# Designing a minibinder against an Oxalobacteraceae 1,4-dihydroxy-2-naphthoyl-CoA hydrolase

Target hydrolase: MNMPVTAQPNLFRQTRKVRFSHCDPAGMVFFPRYLVQLNDLVEDWFDEALGINYAEFITTRKFGLPTVKLDCSFQSPGVFGSEIEWQLSVERIGNSSIGLMVRGVDGDQLRFELHSVLVATSVHQGGAMALPEDLRAALLRFRGTQAAE

Starting binder: GVIRMTLRDLFEEAEETFKSEKEKFRKALESGDPEEIEKQLKELEEALELLEFLAKKFYEFLLNN

Computed backbone of the complex, before any changes:
């Protein structure tokens, strides 16, 4: 019937201040500025939650992680001077792809919900590749005990 | 209501903002006011940096779809 609440996907969380440079003249976040922060969040998530050095993944191991789909829902404006908690979870783990859901919340108020699909690529071979084994293992561990299938 | 945007939409919005900031900078130059010129130059530079980031992300998207 209902799934037990005790089995939830892990979230990677970062609180980020809405800064003057993020905002339009009305003091609301200009939507494209969120993408820069999303990119930074993914890099930090690799380093801090997956235990994979992101810079090394790109520059030494010569992998890429391009965004092949991005759907953004902006529920309410981000406001200058407020703080948004960015919450990242893994929705899907494919052969070559990672589906991410990222929410931004200000207290109990949802500011945005982003759905992104990233694909692992090889710089040398050019094109999609199977997720490296260490990345796949880290993703499964991060997603949690009840989120597999 | 809820505003829905794709990567292309976000890139186009950054592009339009850059064009707007170029016009504001042009007007600042015509005004001759040094403080306004410096302000608008900084804003134009920030808009350009954002556009470059979005352009890179959008072209990576196009190359892989």
């Amino acid at each position: 019937m209902n799934m037990p609440v005790t089995a939830q996907p892990n979230l990677f969380r970062q609180t980020r201040k809405v800064r003057f440079s993020h905002c339009d003249p009305a003091g609301m976040v200009f939507f494209p500025r969120y993408l820069v922060q999303l990119n930074d969040l993914v890099e930090d998530w690799f380093d801090e939650a997956l235990g994979i050095n992101y810079a090394e993944f790109i520059t030494t191991r010569k992998f890429g992680l391009p965004t092949v789909k991005l759907d953004c829902s902006f529920q309410s404006p981000g406001v200058f001077g407020s703080e948004i908690e960015w919450q990242l979870s893994v929705e899907r783990i494919g052969n070559s792809s990672i589906g991410l859901m990222v929410r931004g919340v200000d207290g109990d108020q949802l500011r945005f919900e982003l759905h992104s699909v990233l694909v692992a690529t090889s710089v040398h071979q050019g094109g999609a590749m199977a997720l490296p084994e260490d990345l796949r293992a880290a993703l499964l561990r991060f997603r949690g005990t009840q989120a597999a299938e | 209501g809820v505003i829905r945007m794709t990567l292309r939409d976000l890139f186009e919005e950054a592009e339009e903002t850059f064009k707007s900031e170029k016009e504001k900078f042009r007007k600042a130059l015509e005004s001759g006011d040094p403080e306004e010129i410096e302000k608008q130059l900084k804003e134009l530079e920030e808009a350009l940096e954002l556009l470059e980031f979005l352009a890179k992300k959008f072209y990576e998207f196009l190359l892989n779809n």

All structures here are computer models, and every effect on binding is predicted from them rather than measured.

## Variant 1

When Val2Leu, Leu7Glu and Glu13Trp are introduced into the starting binder, the predicted complex is far weaker, with no reliable pose. Originally, Val2 rests on target Ser73 and Gln75, Leu7 on target Leu70, and Glu13 on target Phe30 and Pro32. A charge facing Leu70 is one possible cause.

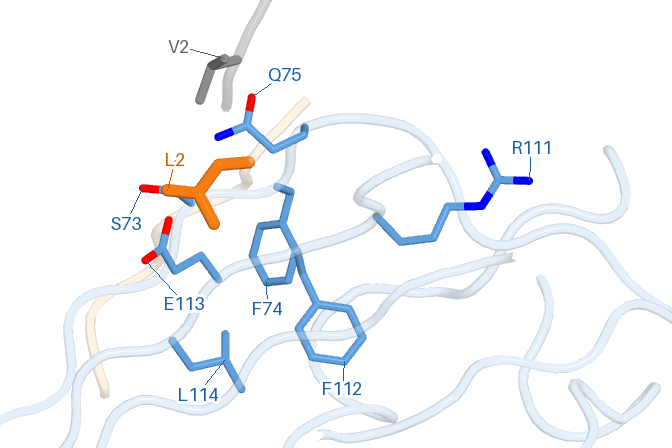
Val2Leu overlaid on the earlier pose near target Ser73, Phe74 and Gln75, with the old side chain gray, the new one orange and target residues blue. Here and below, any dashes link polar atoms that lie close in one sampled model; the description keeps to bonds found in a majority of the models.

## Variant 2

The predicted verdict on Thr17Asp, Glu46Arg and Lys56Met is improved binding, and all three are carried forward. In the second helix, Glu46 hydrogen-bonds through its backbone to target Arg33, whereas Arg46 lies against target Ser21 and hydrogen-bonds to its backbone. This may outweigh the like charge of nearby Arg33 and binder Ala14's lost contact with target Pro32, although no replacement is tested alone. Asp17 stays on target Phe30, and position 56 makes no lasting contact before or after.

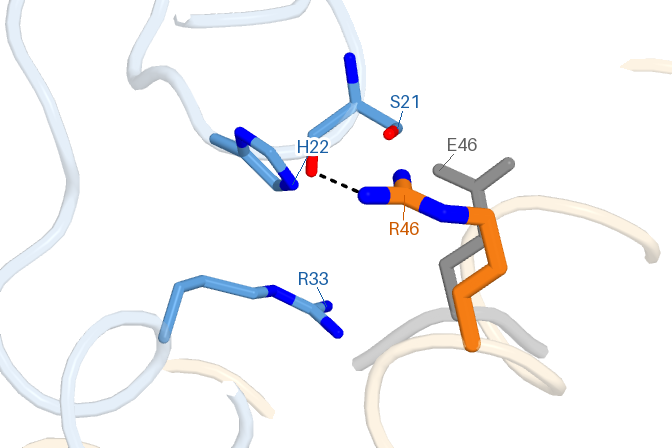
Glu46Arg with target Ser21, His22 and Arg33.

## Variant 3

Versus the best design so far, Asp17Glu with Lys57Arg and Glu60Asp is predicted to bind worse. Glu17 still meets target Phe30, but Arg57 only grazes target Asn39 and Glu43, giving up lysine's hydrogen bond to Asn39. The shorter Asp60 loses a faint contact with target Pro66, and binder Asn65 loses its bond to the backbone of target Val68. These losses apparently outweigh a new backbone bond between binder Leu7 and target Leu70.

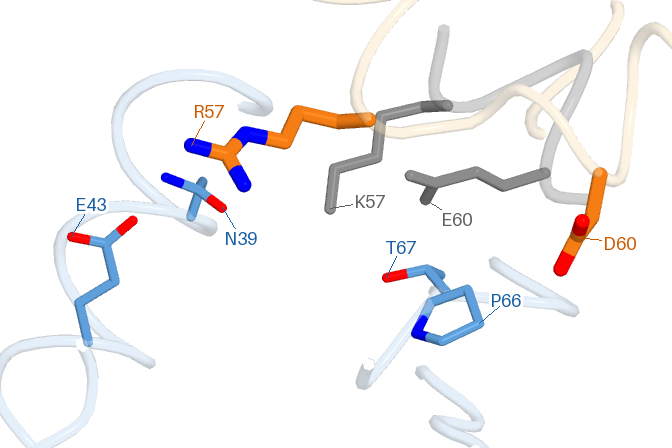
Lys57Arg and Glu60Asp with target Asn39, Glu43 and Pro66.

## Variant 4

The Ile3Gly, Arg46Asn and Leu63Ala variant shows greatly reduced predicted binding. In the binder's strand, Gly3 keeps the backbone bond to target Phe74 but has no side chain to cover target Phe31, and neighbouring Arg4 loses its hydrogen bond to target Ser73. Asn46 trades target Ser21 for a backbone bond to target Arg33, while position 63 remains off the interface. A loosened strand and the loss of Ser21 may both contribute.

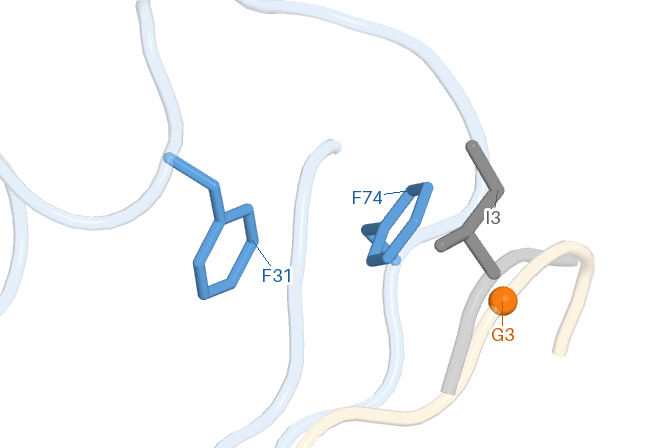
Ile3Gly with target Phe31 and Phe74.

## Variant 5

With Ile3Val, Leu50Ile and Lys57Gln, the modelled complex is much weaker and its arrangement uncertain. Leu50 ordinarily nestles against target Phe30, Pro32 and Arg33, where a differently branched side chain may fit poorly. Ile3's packing on target Phe31 and Lys57's bond to target Asn39 are also at stake.

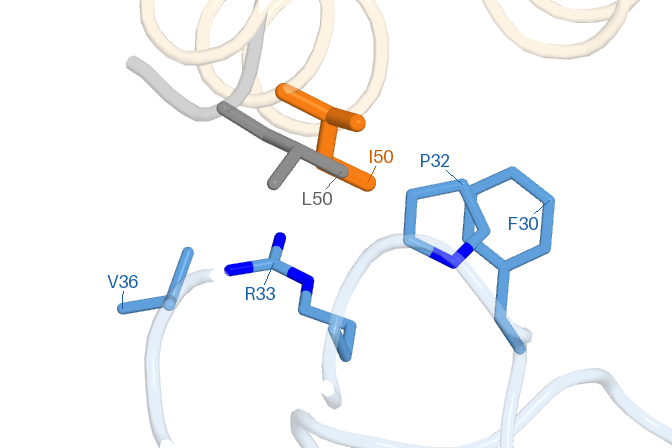
Leu50Ile with target Phe30, Pro32, Arg33 and Val36.

## Variant 6

For Arg4Leu, Leu10Tyr and Arg46Tyr, the computed verdict is sharply worsened binding, without a dependable pose. Leucine cannot reproduce Arg4's side-chain hydrogen bonding at target Ser73, and Arg46's bond to target Ser21 is put at risk. In the first helix, tyrosine may be too large for Leu10's place against target Phe31, Pro32 and Phe74.

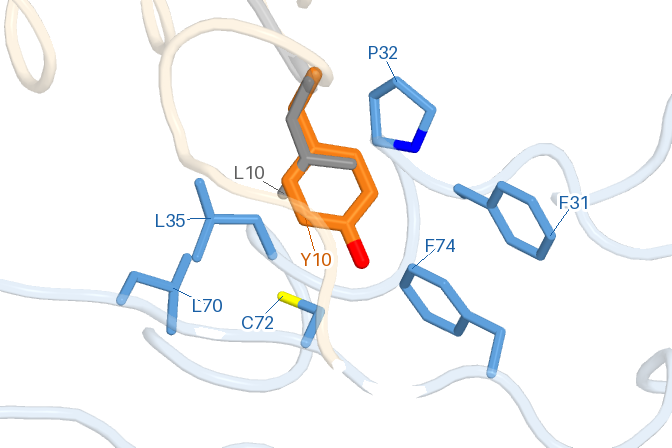
Leu10Tyr overlaid on the earlier pose near target Phe31, Pro32 and Phe74.

## Variant 7

Against the best design so far, Leu54Val with Phe61Ala and Asn64Leu is predicted to bind better, and all three are retained. Position 54 shifts from target Pro32 to Leu35, and Ala61 still touches target Val68 despite its small size. Leu64 keeps asparagine's contacts with target Pro66 and Val68 and adds Thr121. Binder Ala14 regains target Pro32, and binder Lys57 reaches target Leu35. Together, less bulk and a nonpolar residue at 64 may seat the second helix more snugly.

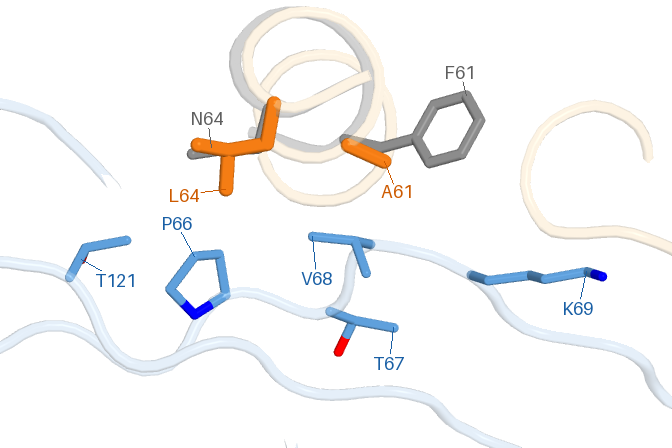
Asn64Leu and Phe61Ala with target Pro66, Val68 and Thr121.

## Variant 8

The Leu10Glu, Arg46Met and Leu50Phe variant shows far poorer predicted binding and cannot be placed reliably. Glu10 would bring a charge to the nonpolar target Phe31 and Pro32, and Phe50 could crowd that same proline. Methionine also lacks the donor groups that arginine offers the backbone of target Ser21.

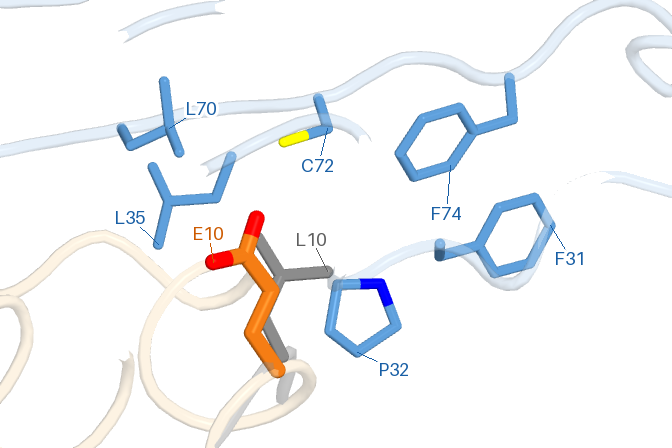
Leu10Glu overlaid on the earlier pose near target Phe31, Pro32 and Leu35.

## Variant 9

When Leu10Ile, Leu50Phe and Val54Arg are introduced, the predicted complex is much weaker, with no well-defined pose. Both leucines normally lie on target Pro32, so their shapes may matter as well as their hydrophobicity. Arg54 would also put a long, charged chain where valine meets target Leu35.

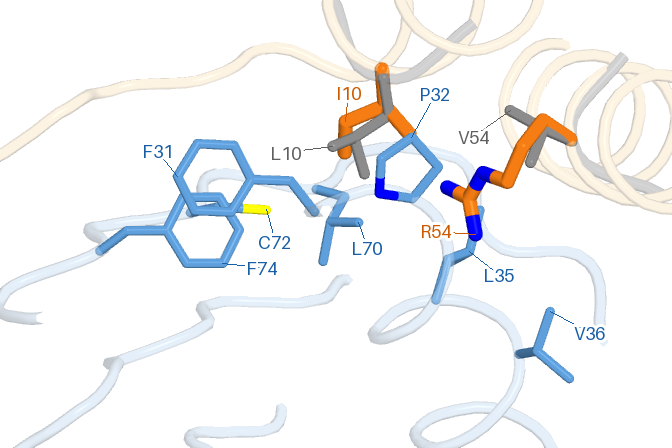
Leu10Ile and Val54Arg overlaid on the earlier pose near target Phe31, Pro32 and Leu35.

## Variant 10

The predicted verdict on Met5Arg, Leu50Glu and Asn65Arg is greatly worsened binding, with the binder's position unresolved. Met5 ordinarily lies on target Phe31 and Phe74 while pairing backbones with target Cys72, and Asn65 bonds to the backbone of target Val68. Burying charges at 5 and 50 is probably costly, even with target Arg33 near Glu50.

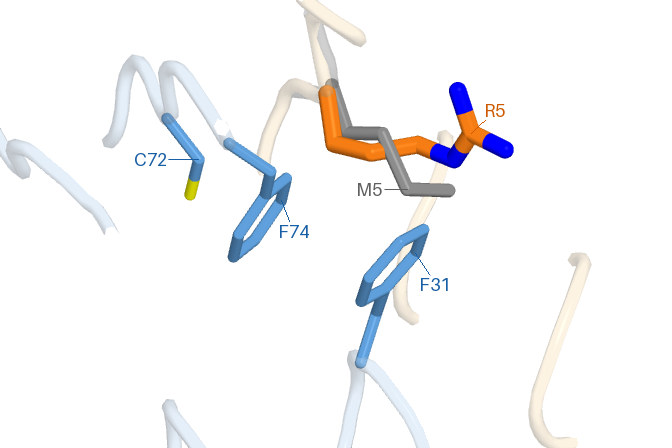
Met5Arg with target Phe31, Cys72 and Phe74.

## Variant 11

Compared with the best design so far, Ile3Asn with Lys57Leu and Leu64Ile is expected to bind far worse. Asn3 keeps its contacts with target Phe31 and Phe74, but offers the Phe31 ring a polar amide. Leu57 stays on target Leu35 without the hydrogen bond to Asn39, Ile64 exchanges target Thr121 for Val119, and binder Ala14 leaves target Pro32. These modest shifts do not fully explain so large a decline.

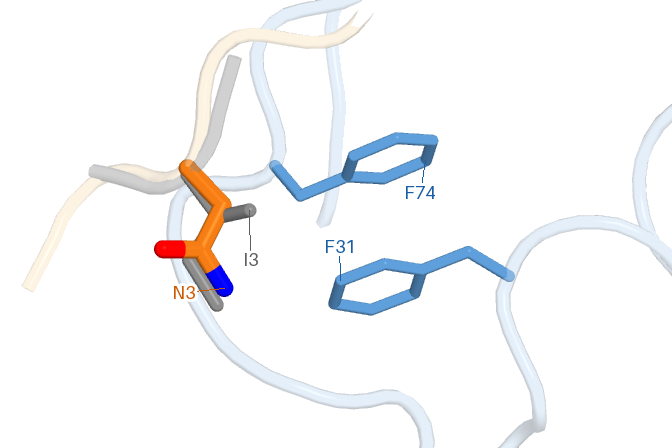
Ile3Asn with target Phe31 and Phe74.

## Variant 12

The Leu7Met, Leu50Trp and Lys57Arg variant shows strongly reduced predicted binding and no trustworthy pose. Tryptophan may overfill the space beside target Phe30, Pro32 and Arg33, and Arg57 already misses the bond to target Asn39 in variant 3. Met7, facing target Leu70, is chemically the mildest replacement.

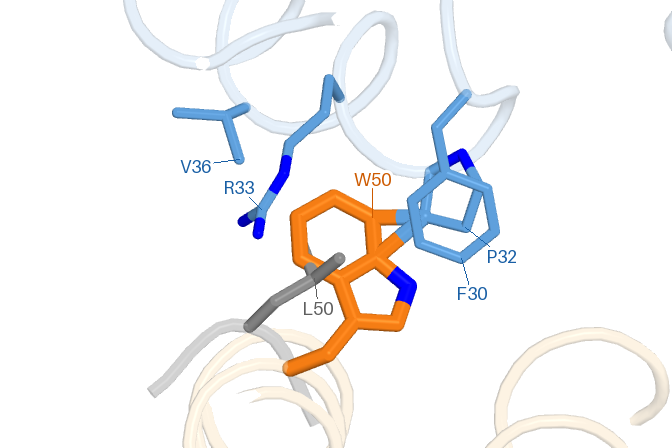
Leu50Trp with target Phe30, Pro32, Arg33 and Val36.

## Variant 13

With Arg46Asp, Leu50Ile and Phe53Ala, the modelled complex is far weaker and its geometry doubtful. Alanine removes the ring that spans target Leu35, Val36 and Asn39, while Ile50 reshapes the adjacent packing. Asp46 cannot mimic arginine at target Ser21, and any attraction to target Arg33 does not compensate.

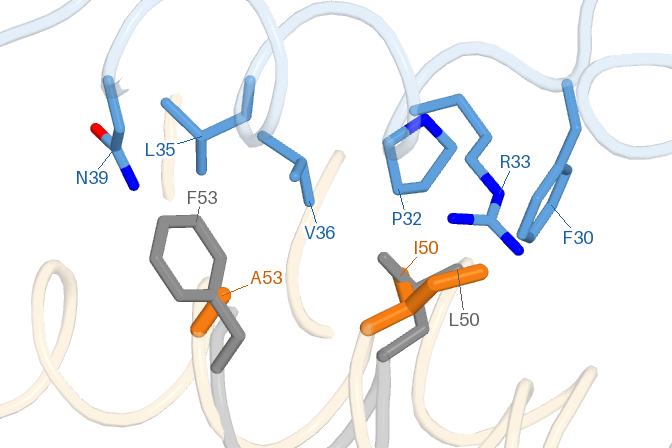
Leu50Ile and Phe53Ala with target Pro32, Leu35, Val36 and Asn39.

## Variant 14

For Thr6Leu, Ala14Tyr and Leu64Val, the computed verdict is much worse binding, and no convincing pose emerges. Thr6 only brushes target Leu70 and Asp71, so the other sites seem likelier causes. Tyr14 may collide with target Pro32, and Val64 may be too short to span target Pro66, Val68 and Thr121.

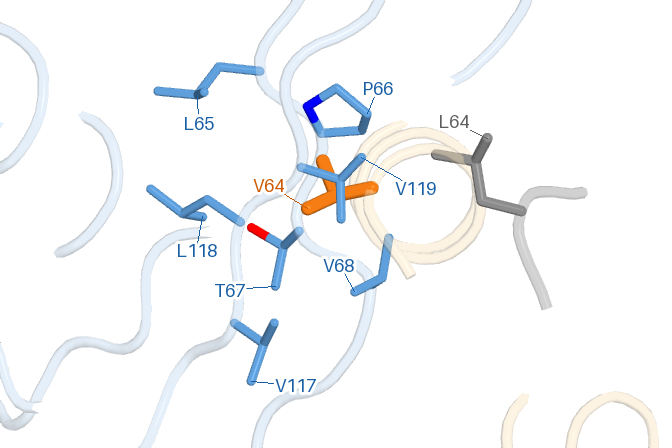
Leu64Val overlaid on the earlier pose near target Pro66, Val68 and Val119.

## Variant 15

Versus the best design so far, Ile3Lys with Asp17Trp and Leu50Phe is predicted to bind much worse, leaving the docking uncertain. Lys3 would set a charge beside target Phe31. Positions 17 and 50 both touch target Phe30, which may leave too little room for the added rings.

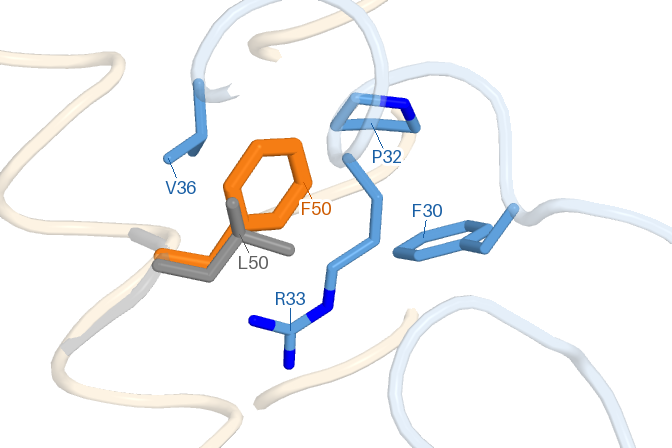
Leu50Phe overlaid on the earlier pose near target Phe30, Pro32 and Arg33.

## Variant 16

The Thr6Arg, Leu50Lys and Val54Ala variant shows greatly reduced predicted binding and no credible pose. Thr6 is peripheral, but Lys50 would put a positive charge beside target Arg33 and the nonpolar Phe30 and Pro32. Ala54 would also offer target Leu35 less surface.

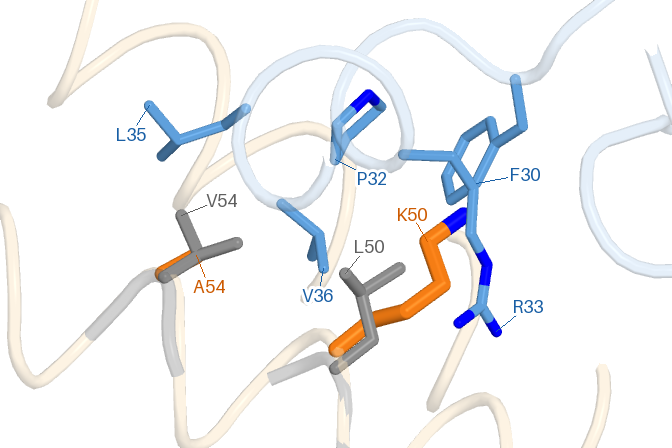
Leu50Lys and Val54Ala overlaid on the earlier pose near target Pro32, Arg33 and Leu35.

## Variant 17

When Glu60Tyr, Ala61Tyr and Asn65Ser are introduced, the predicted complex is far weaker. Tyr60 loses target Pro66, Tyr61 moves from target Val68 to Pro66, and Ser65 drops the bond to Val68's backbone. Binder Leu64 leaves both target residues, and binder Lys57 leaves target Leu35, suggesting that the end of the helix is displaced.

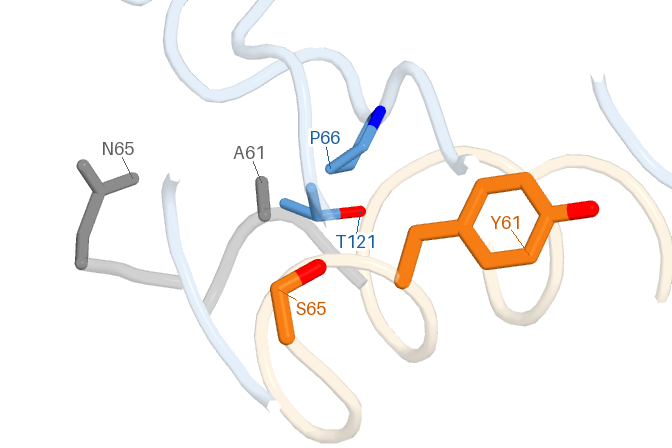
Ala61Tyr and Asn65Ser near target Pro66 and Thr121, with the old binder overlaid on the new pose.

## The best design and what the target favors

Variant 7 is the best overall, combining Thr17Asp, Glu46Arg, Leu54Val, Lys56Met, Phe61Ala and Asn64Leu. Its interface is modelled with confidence, and it is predicted to bind far better than the starting design.

Final binder: GVIRMTLRDLFEEAEEDFKSEKEKFRKALESGDPEEIEKQLKELERALELLEFVAMKFYEALLLN

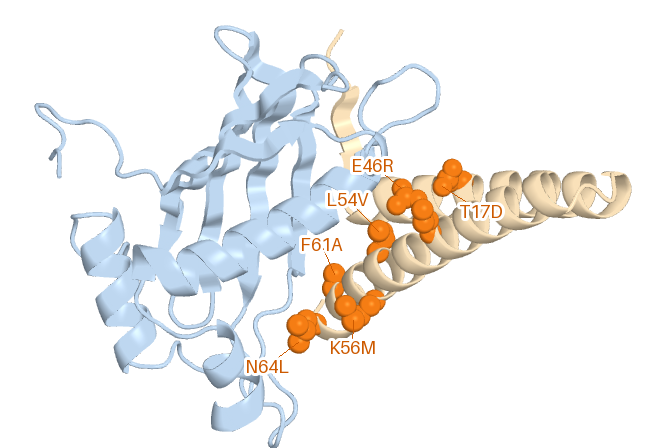
The final complex, with the target pale blue, the binder pale orange and side chains that differ from the start as orange spheres.

Because replacements always come in groups, preferences at single positions remain inferences. The predictions favor a binder strand paired with target Cys72 and Phe74, with nonpolar Ile3 and Met5 covering target Phe31. They favor leucine at binder positions 10 and 50 and a small residue at 14, all around target Pro32, with Phe53 and Val54 on target Leu35. Near the binder's C terminus, they favor a small Ala61 against target Val68 and a nonpolar Leu64 against target Pro66, Val68 and Thr121.

The favored hydrogen bonds run from binder Arg4, Arg46, Lys57 and Asn65 to target Ser73, Ser21, Asn39 and Val68, respectively. The predictions argue against charges on the nonpolar patches, larger rings around target Phe30 and Pro32, and tyrosines near target Pro66. Even conservative replacements call for caution, since every variant that alters binder Ile3, Leu10, Leu50 or Lys57 is predicted to bind worse.